# Side-chain changes in a minibinder against a bacterial nucleoside diphosphate kinase

The starting design is a 66-residue minibinder that lays two helices against a bacterial nucleoside diphosphate kinase, possibly a single domain of it.

Target sequence: MYQDEKLVCEDCGAEFVFTAGEQEFYAEKGLVNKPKRCPECRKARRKNHRKQRRMYEAVCSKCGAQTQVPFKPIPGKEVYCKECFAKEQETAQE

Starting design: PNSSPREQAKLLLIAMDDKIEDIEKAAKAIVEITGSVEVYKTYMKMVERIDEIWDLLVEIGELLEQ

Backbone model:
């Protein structure tokens, strides 16, 4: 029923094989999405997941300091630096 | 029927990697769409939990290689 399928790694562009057995197991478990990355890039991503998170430059709306956030800032919307954000977390952790 | 429990576990870890990535991307998109400070505060907490899950996935993967 299933045949080995060549997939292209989203990170490095290398071809890798999604075997017929793997496809059958995915279907058995209800996993509808195919693997996105070759084994090497997958291992690297696990090891470096914090470093690979895309960061965006922003200016803190409270103190004016340059900062980085893990989402794309929206023009006209507030963004807080790490220190100002941590101060609010302290209040919430009461 | 041809894969061992250990091989099956490795395949499930692969699926988990992709699902965790999708969760983070979707949560990020919600922040970017709403521009809400309340949503963004929650997203920052989610990022911390996601990083902890990644650390555990690395640990499980290492145990499966033993």
């Amino acid at each position: 029923m299933y045949q080995d399928e060549k997939l292209v790694c989203e990170d490095c562009g290398a071809e890798f094989v999604f075997t017929a057995g793997e496809q059958e197991f995915y279907a058995e478990k209800g996993l509808v999405n195919k693997p996105k990355r070759c084994p090497e890039c997958r291992k690297a991503r696990r090891k470096n997941h914090r470093k690979q998170r895309r960061m965006y430059e922003a200016v803190c709306s409270k103190c004016g300091a340059q900062t980085q956030v893990p989402f794309k800032p929206i023009p006209g919307k507030e963004v807080y630096c790490k220190e100002c954000f941590a101060k609010e977390q302290e209040t919430a952790q009461e | 029927p041809n894969s061992s429990p250990r091989e099956q576990a490795k395949l499930l870890l692969i699926a988990m990697d992709d699902k965790i990535e999708d969760i983070e991307k979707a949560a990020k998109a919600i922040v970017e769409i709403t521009g809400s400070v309340e949503v963004y505060k929650t997203y920052m907490k989610m990022v911390e939990r996601i990083d902890e899950i990644w650390d555990l996935l690395v640990e499980i993967g290492e145990l499966l290689e033993q």

Helix 1 runs from the target's Phe25, past a basic stretch including Lys36, Arg42 and Arg46, to Phe71. Helix 2 returns across target Phe85 and Pro70 toward His49 and Arg50. All structures and binding outcomes here are computed, and none is measured. Each candidate is built on, and compared with, the best design so far, called the baseline.

## 1. Binder position 55

As far as predicted binding goes, glutamate in place of Asp55 is neutral. The longer acid on helix 2 keeps the salt bridge to target Arg50 but loses the hydrogen bond to His49, which therefore seems dispensable. Asp55 stays.

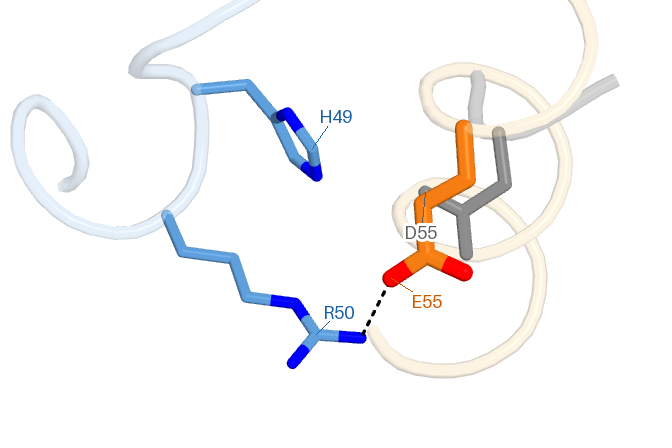
Glutamate in place of Asp55 beside target His49 and Arg50, with the old side chain gray, the new one orange and target residues blue. Throughout, dashed lines are the polar contacts of just the one model drawn; the text goes by what most predictions agree on, which may be fewer bonds.

## 2. Binder positions 21 and 48

With aspartate in place of Glu21 and isoleucine in place of Glu48, the candidate is predicted to bind about as strongly as before. Asp21 still pairs with target Arg37 and Arg45, though it no longer rests against the latter. Position 48 makes no lasting contact in either form. Neither change is kept.

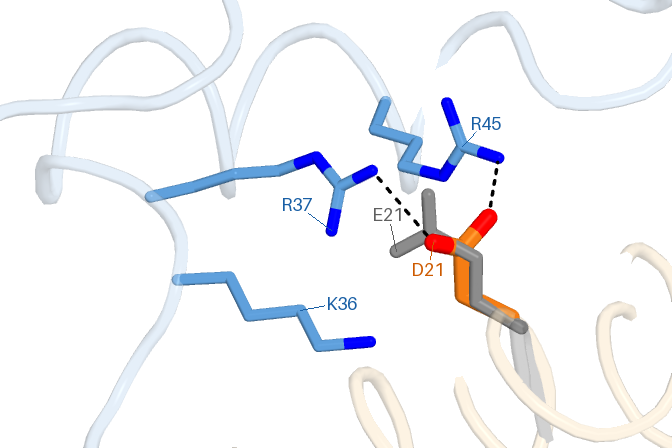
Aspartate in place of Glu21, with target Lys36, Arg37 and Arg45.

## 3. Binder positions 15 and 21

Proline in place of Ala15, with aspartate in place of Glu21, brings no clear shift in modelled binding. Proline can strain a helix, yet here it meets target Leu31 as alanine does. Asp21 again preserves the salt bridges to target Arg37 and Arg45. The baseline stands.

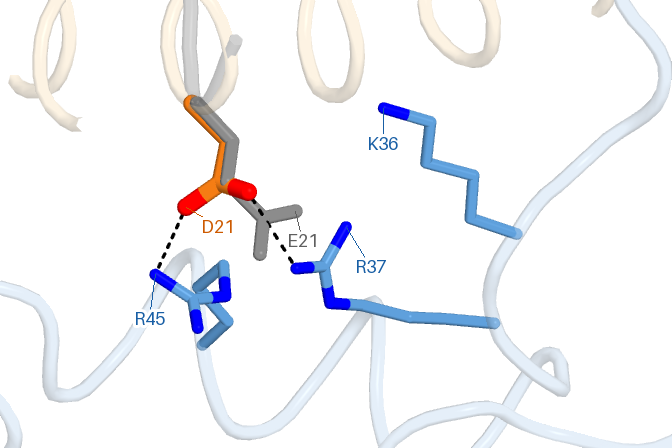
Aspartate in place of Glu21, near target Lys36, Arg37 and Arg45.

## 4. Binder positions 15 and 55

For proline in place of Ala15 and glutamate in place of Asp55, the computed verdict is neutral. Pro15 now reaches target Tyr26 and Asn33 as well as Leu31, while Glu55 only grazes target His49 and Arg50. Added packing may offset the lost polar bonds, or neither may matter much. Both changes are dropped.

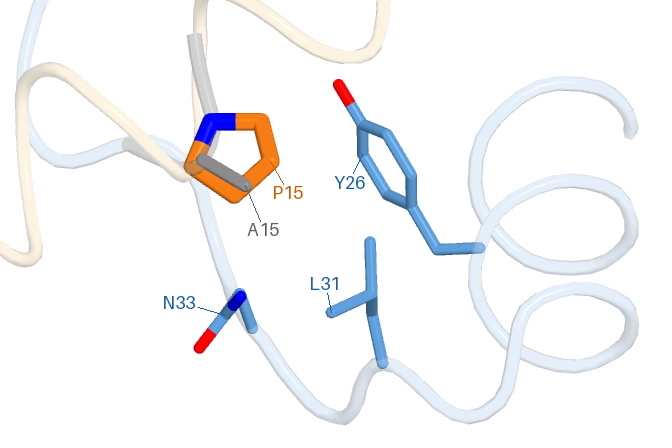
Proline in place of Ala15, with target Tyr26, Leu31 and Asn33.

## 5. Binder positions 17 and 58

Glutamate in place of both Asp17 and Val58 leaves predicted affinity about level. Glu17 retains the salt bridges to target Arg42 and Arg46, and Glu58 lies against Arg46 as valine does, without forming an ion pair. The baseline is unchanged.

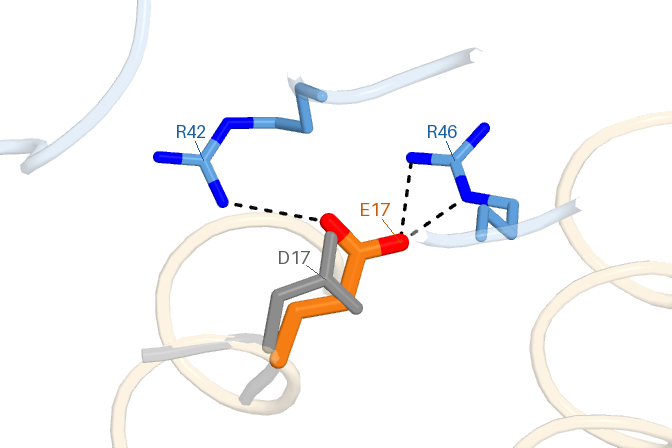
Glutamate in place of Asp17, with target Arg42 and Arg46.

## 6. Binder positions 41 and 43

Asparagine in place of Lys41 and methionine in place of Tyr43 make for a comparable binder in the prediction. Asn41 keeps target Phe85 but gives up the salt bridge to Glu88. Met43 keeps target Phe71 but releases Pro70, whose backbone bonds to binder Lys28 instead, perhaps in compensation. Neither change carries forward.

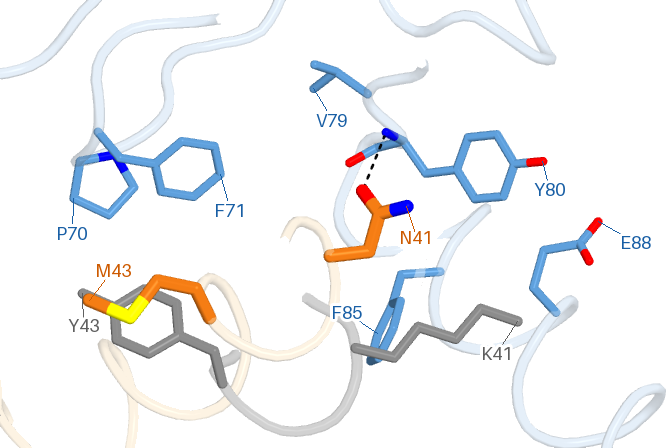
Asparagine in place of Lys41 and methionine in place of Tyr43, with target Pro70, Phe71, Phe85 and Glu88.

## 7. Binder positions 21 and 40

For predicted binding, aspartate in place of Glu21 together with glutamine in place of Tyr40 is beneficial. Asp21 adds target Lys36 to its salt bridges. Gln40, on helix 2, keeps tyrosine's contact with target Phe71 and its hydrogen bond to the Tyr80 backbone, trades packing against Val79 and Tyr80 for Phe85, and also bonds to the Glu78 backbone.

An amide can both donate and accept hydrogen bonds, which plausibly suits this exposed backbone. The earlier neutral candidates containing Asp21 suggest that it is not enough alone, but neither change is isolated. Both enter the baseline.

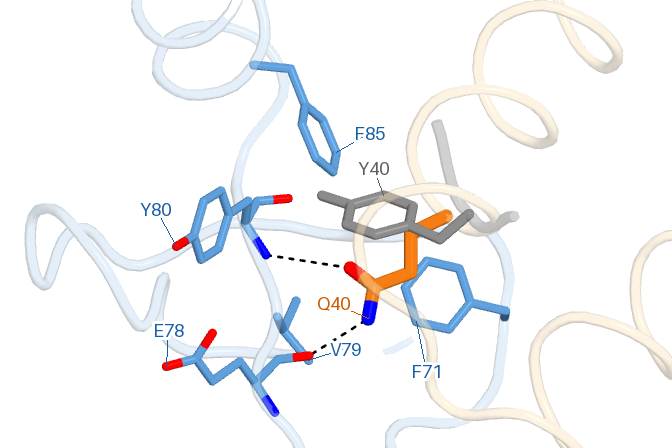
Glutamine in place of Tyr40, with target Phe71, Glu78, Val79, Tyr80 and Phe85.

## 8. Binder positions 13 and 24

With tyrosine in place of Leu13 and isoleucine in place of Glu24, binding is expected to match the new baseline. Tyr13 hydrogen-bonds to target Arg46, which leucine only brushes, while Ile24 forfeits the salt bridge to target Arg53. These effects may cancel, and neither change is kept.

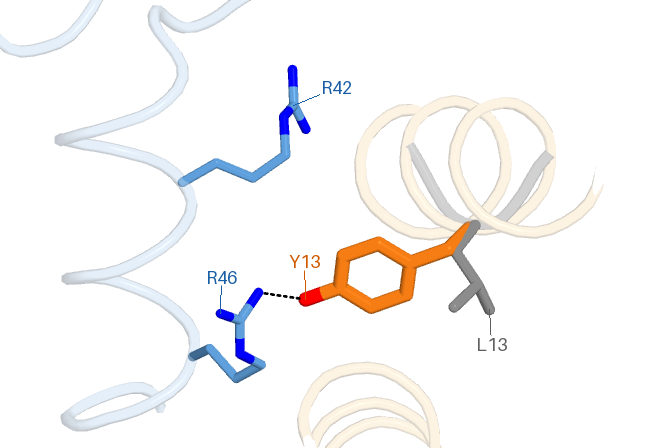
Tyrosine in place of Leu13, with target Arg42 and Arg46.

## 9. Binder position 17

Tryptophan in place of Asp17 produces no clear shift in computed binding. The ring lies against target Arg46, but the acid's salt bridges to Arg42 and Arg46 disappear. Aromatic rings pair well with arginine, which may make up for the lost charge. Asp17 stays.

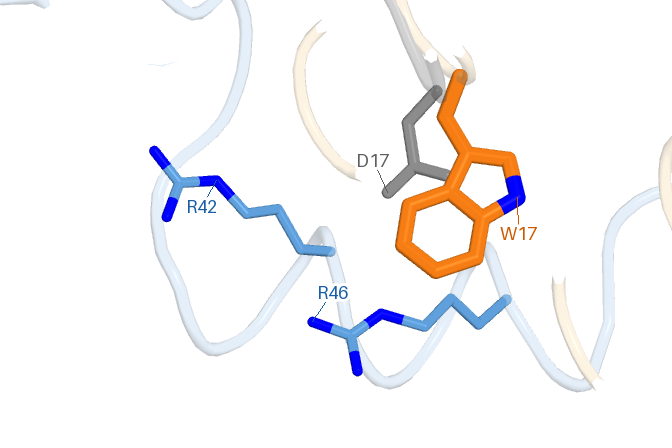
Tryptophan in place of Asp17, with target Arg42 and Arg46.

## 10. Binder positions 11 and 33

For methionine in place of Leu11 and valine in place of Ile33, the predicted verdict is neutral. Both helix 1 changes preserve nonpolar character: position 11 still sits against target Glu22 and Phe25, and position 33 still hardly reaches target Ile74. The baseline holds.

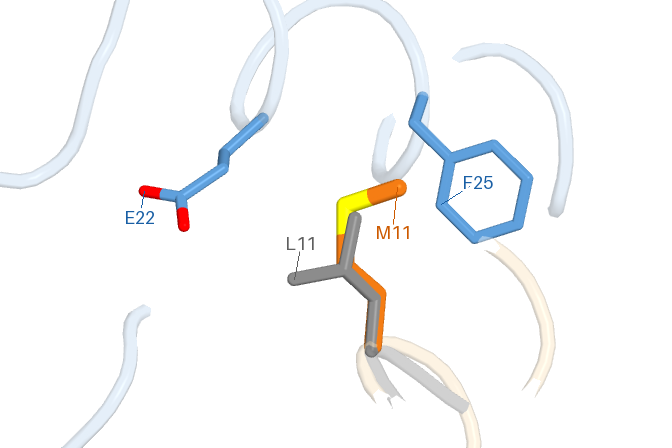
Methionine in place of Leu11, with target Glu22 and Phe25.

## 11. Binder positions 21 and 25

Glutamate in place of Asp21 and arginine in place of Lys25 leave the modelled grip on the target about the same. Glu21 loses the salt bridge to target Lys36, and Arg25 loses the one to target Glu10. Both bridges arrived with candidate 7, so its gain probably does not depend on them. Asp21 and Lys25 remain.

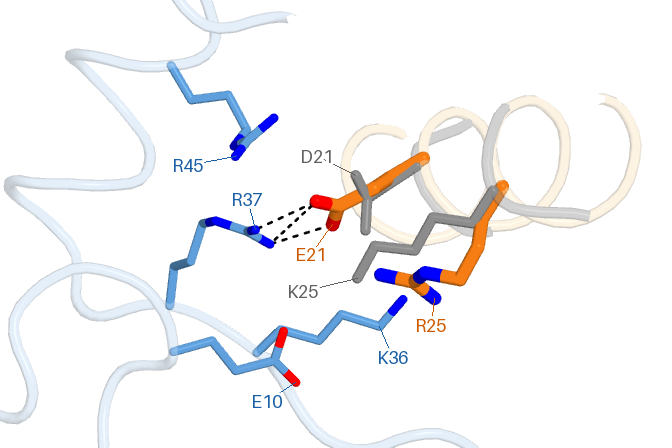
Glutamate in place of Asp21 and arginine in place of Lys25, with target Glu10, Lys36, Arg37 and Arg45.

## 12. Binder position 57

Arginine in place of Leu57 makes for an essentially unchanged binder in the prediction. Leucine has no stable contact, whereas arginine reaches target Arg46. This adds packing but brings positive charges together, possibly cancelling any benefit. Leu57 is retained.

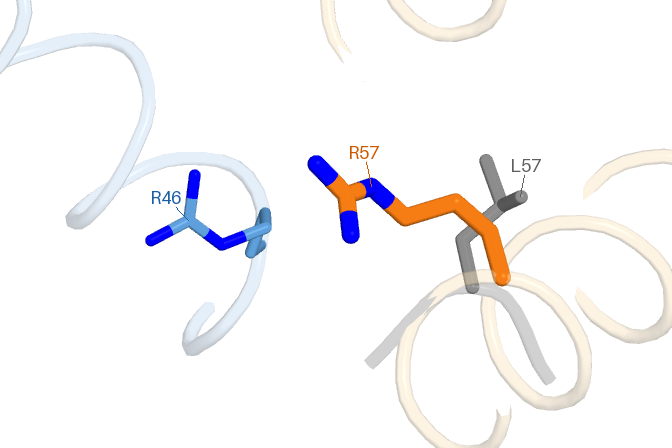
Arginine in place of Leu57, with target Arg46.

## 13. Binder position 31

In terms of computed binding, alanine in place of Val31 is neutral. The smaller side chain no longer reaches target Phe71, and binder Gln40 loses its bond to the target's Tyr80 backbone. Binder Glu32 now settles against Phe71 and may compensate. Val31 stays.

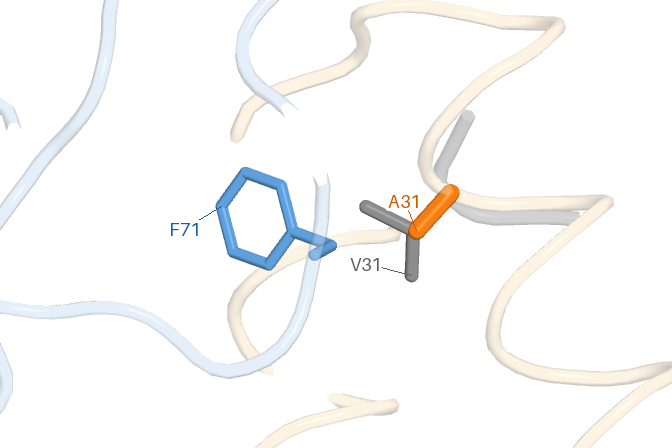
Alanine in place of Val31, with target Phe71.

## 14. Binder positions 22 and 31

With asparagine in place of Asp22 and alanine in place of Val31, predicted binding is about as strong as before. Ala31 again lets go of target Phe71. Asn22 turns the salt bridge with target Lys36 into a hydrogen bond, suggesting that an uncharged polar partner suffices. Neither change is adopted.

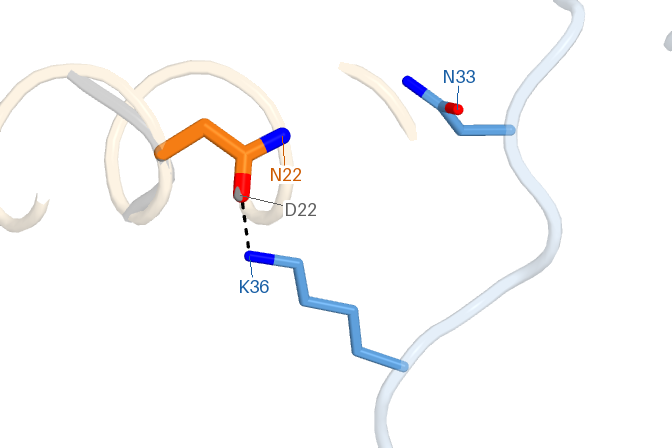
Asparagine in place of Asp22, with target Asn33 and Lys36.

## 15. Binder position 18

Leucine in place of Asp18 brings no appreciable change in expected affinity. Salt bridges to target Arg37 and Arg42 go, as does a hydrogen bond to the Lys36 backbone, while leucine rests against Asn33 and Lys36. The contacts do not explain why these losses cost so little. Asp18 is retained.

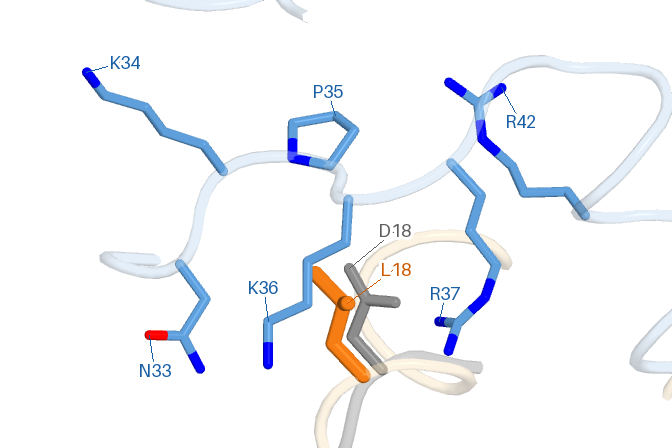
Leucine in place of Asp18, with target Asn33, Lys36, Arg37 and Arg42.

## 16. Binder positions 12 and 44

For tyrosine in place of Leu12 and aspartate in place of Met44, the verdict is a loss of predicted binding. Tyr12 keeps target Phe25 and adds Lys29 and Leu31. Asp44 abandons methionine's packing against target Pro70, Lys82 and Phe85, and binder Lys28 loses target Tyr56 and Phe71. A short acid facing a largely nonpolar patch is a plausible cause, though neither change is tested alone. Both are discarded.

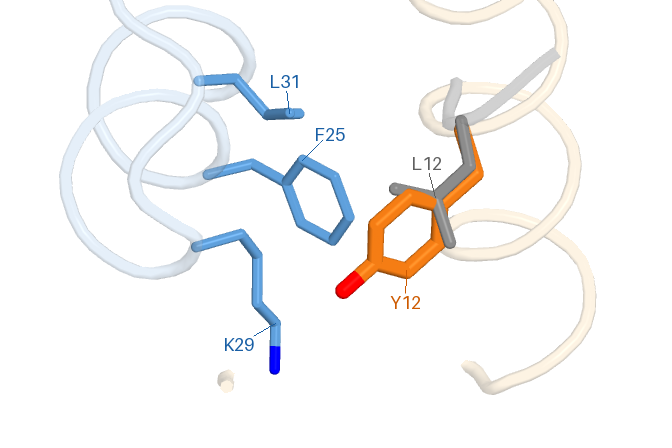
Tyrosine in place of Leu12, with target Phe25, Lys29 and Leu31.

## 17. Binder position 58

Asparagine in place of Val58 strengthens predicted binding. Like valine, it lies against target Arg46, and binder Leu13 now makes fuller contact with that arginine. A compact amide may suit this charged surroundings, but polarity alone seems insufficient, since glutamate here brings no gain in candidate 5, albeit alongside another change. The contacts explain the result only partly. Asn58 joins the baseline.

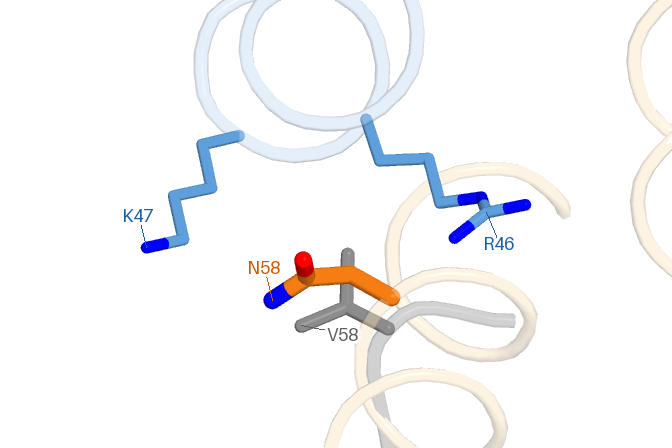
Asparagine in place of Val58, with target Arg46 and Lys47.

## 18. Binder positions 34 and 37

Leucine in place of both Thr34 and Val37 makes for a better predicted binder. These positions flank the turn between the helices. Where threonine only skims target Ile74 and Lys77, Leu34 forms a backbone hydrogen bond to Lys77. Leu37 keeps target Glu78, Tyr80 and Phe85 and adds Val79, while binder Met44 gains target Val69. Leucine's reach and preference for helices may improve the fit, but the gain belongs to the pair. Both are kept.

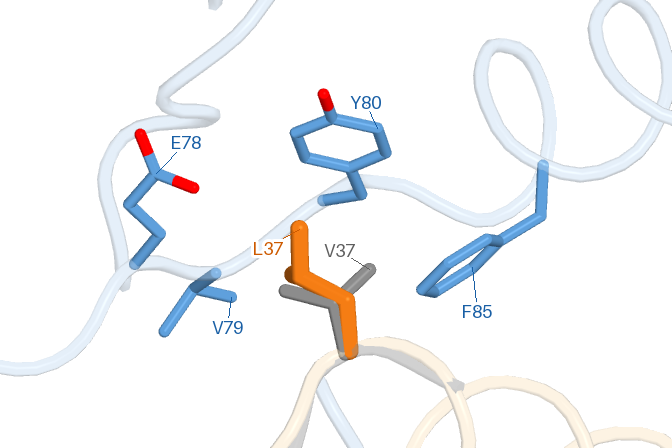
Leucine in place of Val37, with target Glu78, Val79, Tyr80 and Phe85.

## The final design and what the target favors

Candidate 18 is the best overall, differing from the start by Asp21, Leu34, Leu37, Gln40 and Asn58. Its predicted binding is far better than the starting design's, and its interface is modelled with confidence.

Final design: PNSSPREQAKLLLIAMDDKIDDIEKAAKAIVEILGSLEVQKTYMKMVERIDEIWDLLNEIGELLEQ

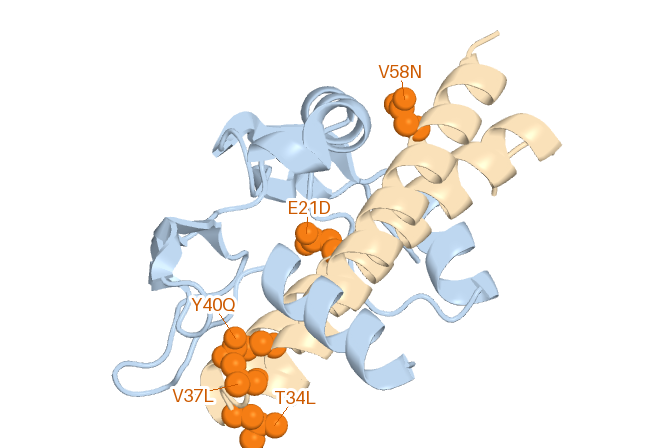
The whole final complex, with the target pale blue, the binder pale orange and side chains that differ from the start as orange spheres.

Against the target surface from Val69 to Phe85, the predictions favor nonpolar packing combined with hydrogen bonds to backbone. The binder supplies these through leucines at 34 and 37, glutamine at 40, tyrosine at 43 and methionine at 44. At the other end, nonpolar binder residues at 11, 12 and 15 cover target Phe25 and Leu31.

The target's basic stretch from Lys36 to Arg53 is met by binder acids at 17, 18, 21, 22, 24, 51 and 55, along with Trp54. Several of these acids can be replaced without predicted cost, suggesting a shared load. At binder position 58, beside target Arg46, the predictions prefer asparagine to valine.

The combination to avoid is aspartate at binder position 44 with tyrosine at 12. Lengthening the binder's acids or placing an arginine beside target Arg46 offers no predicted benefit.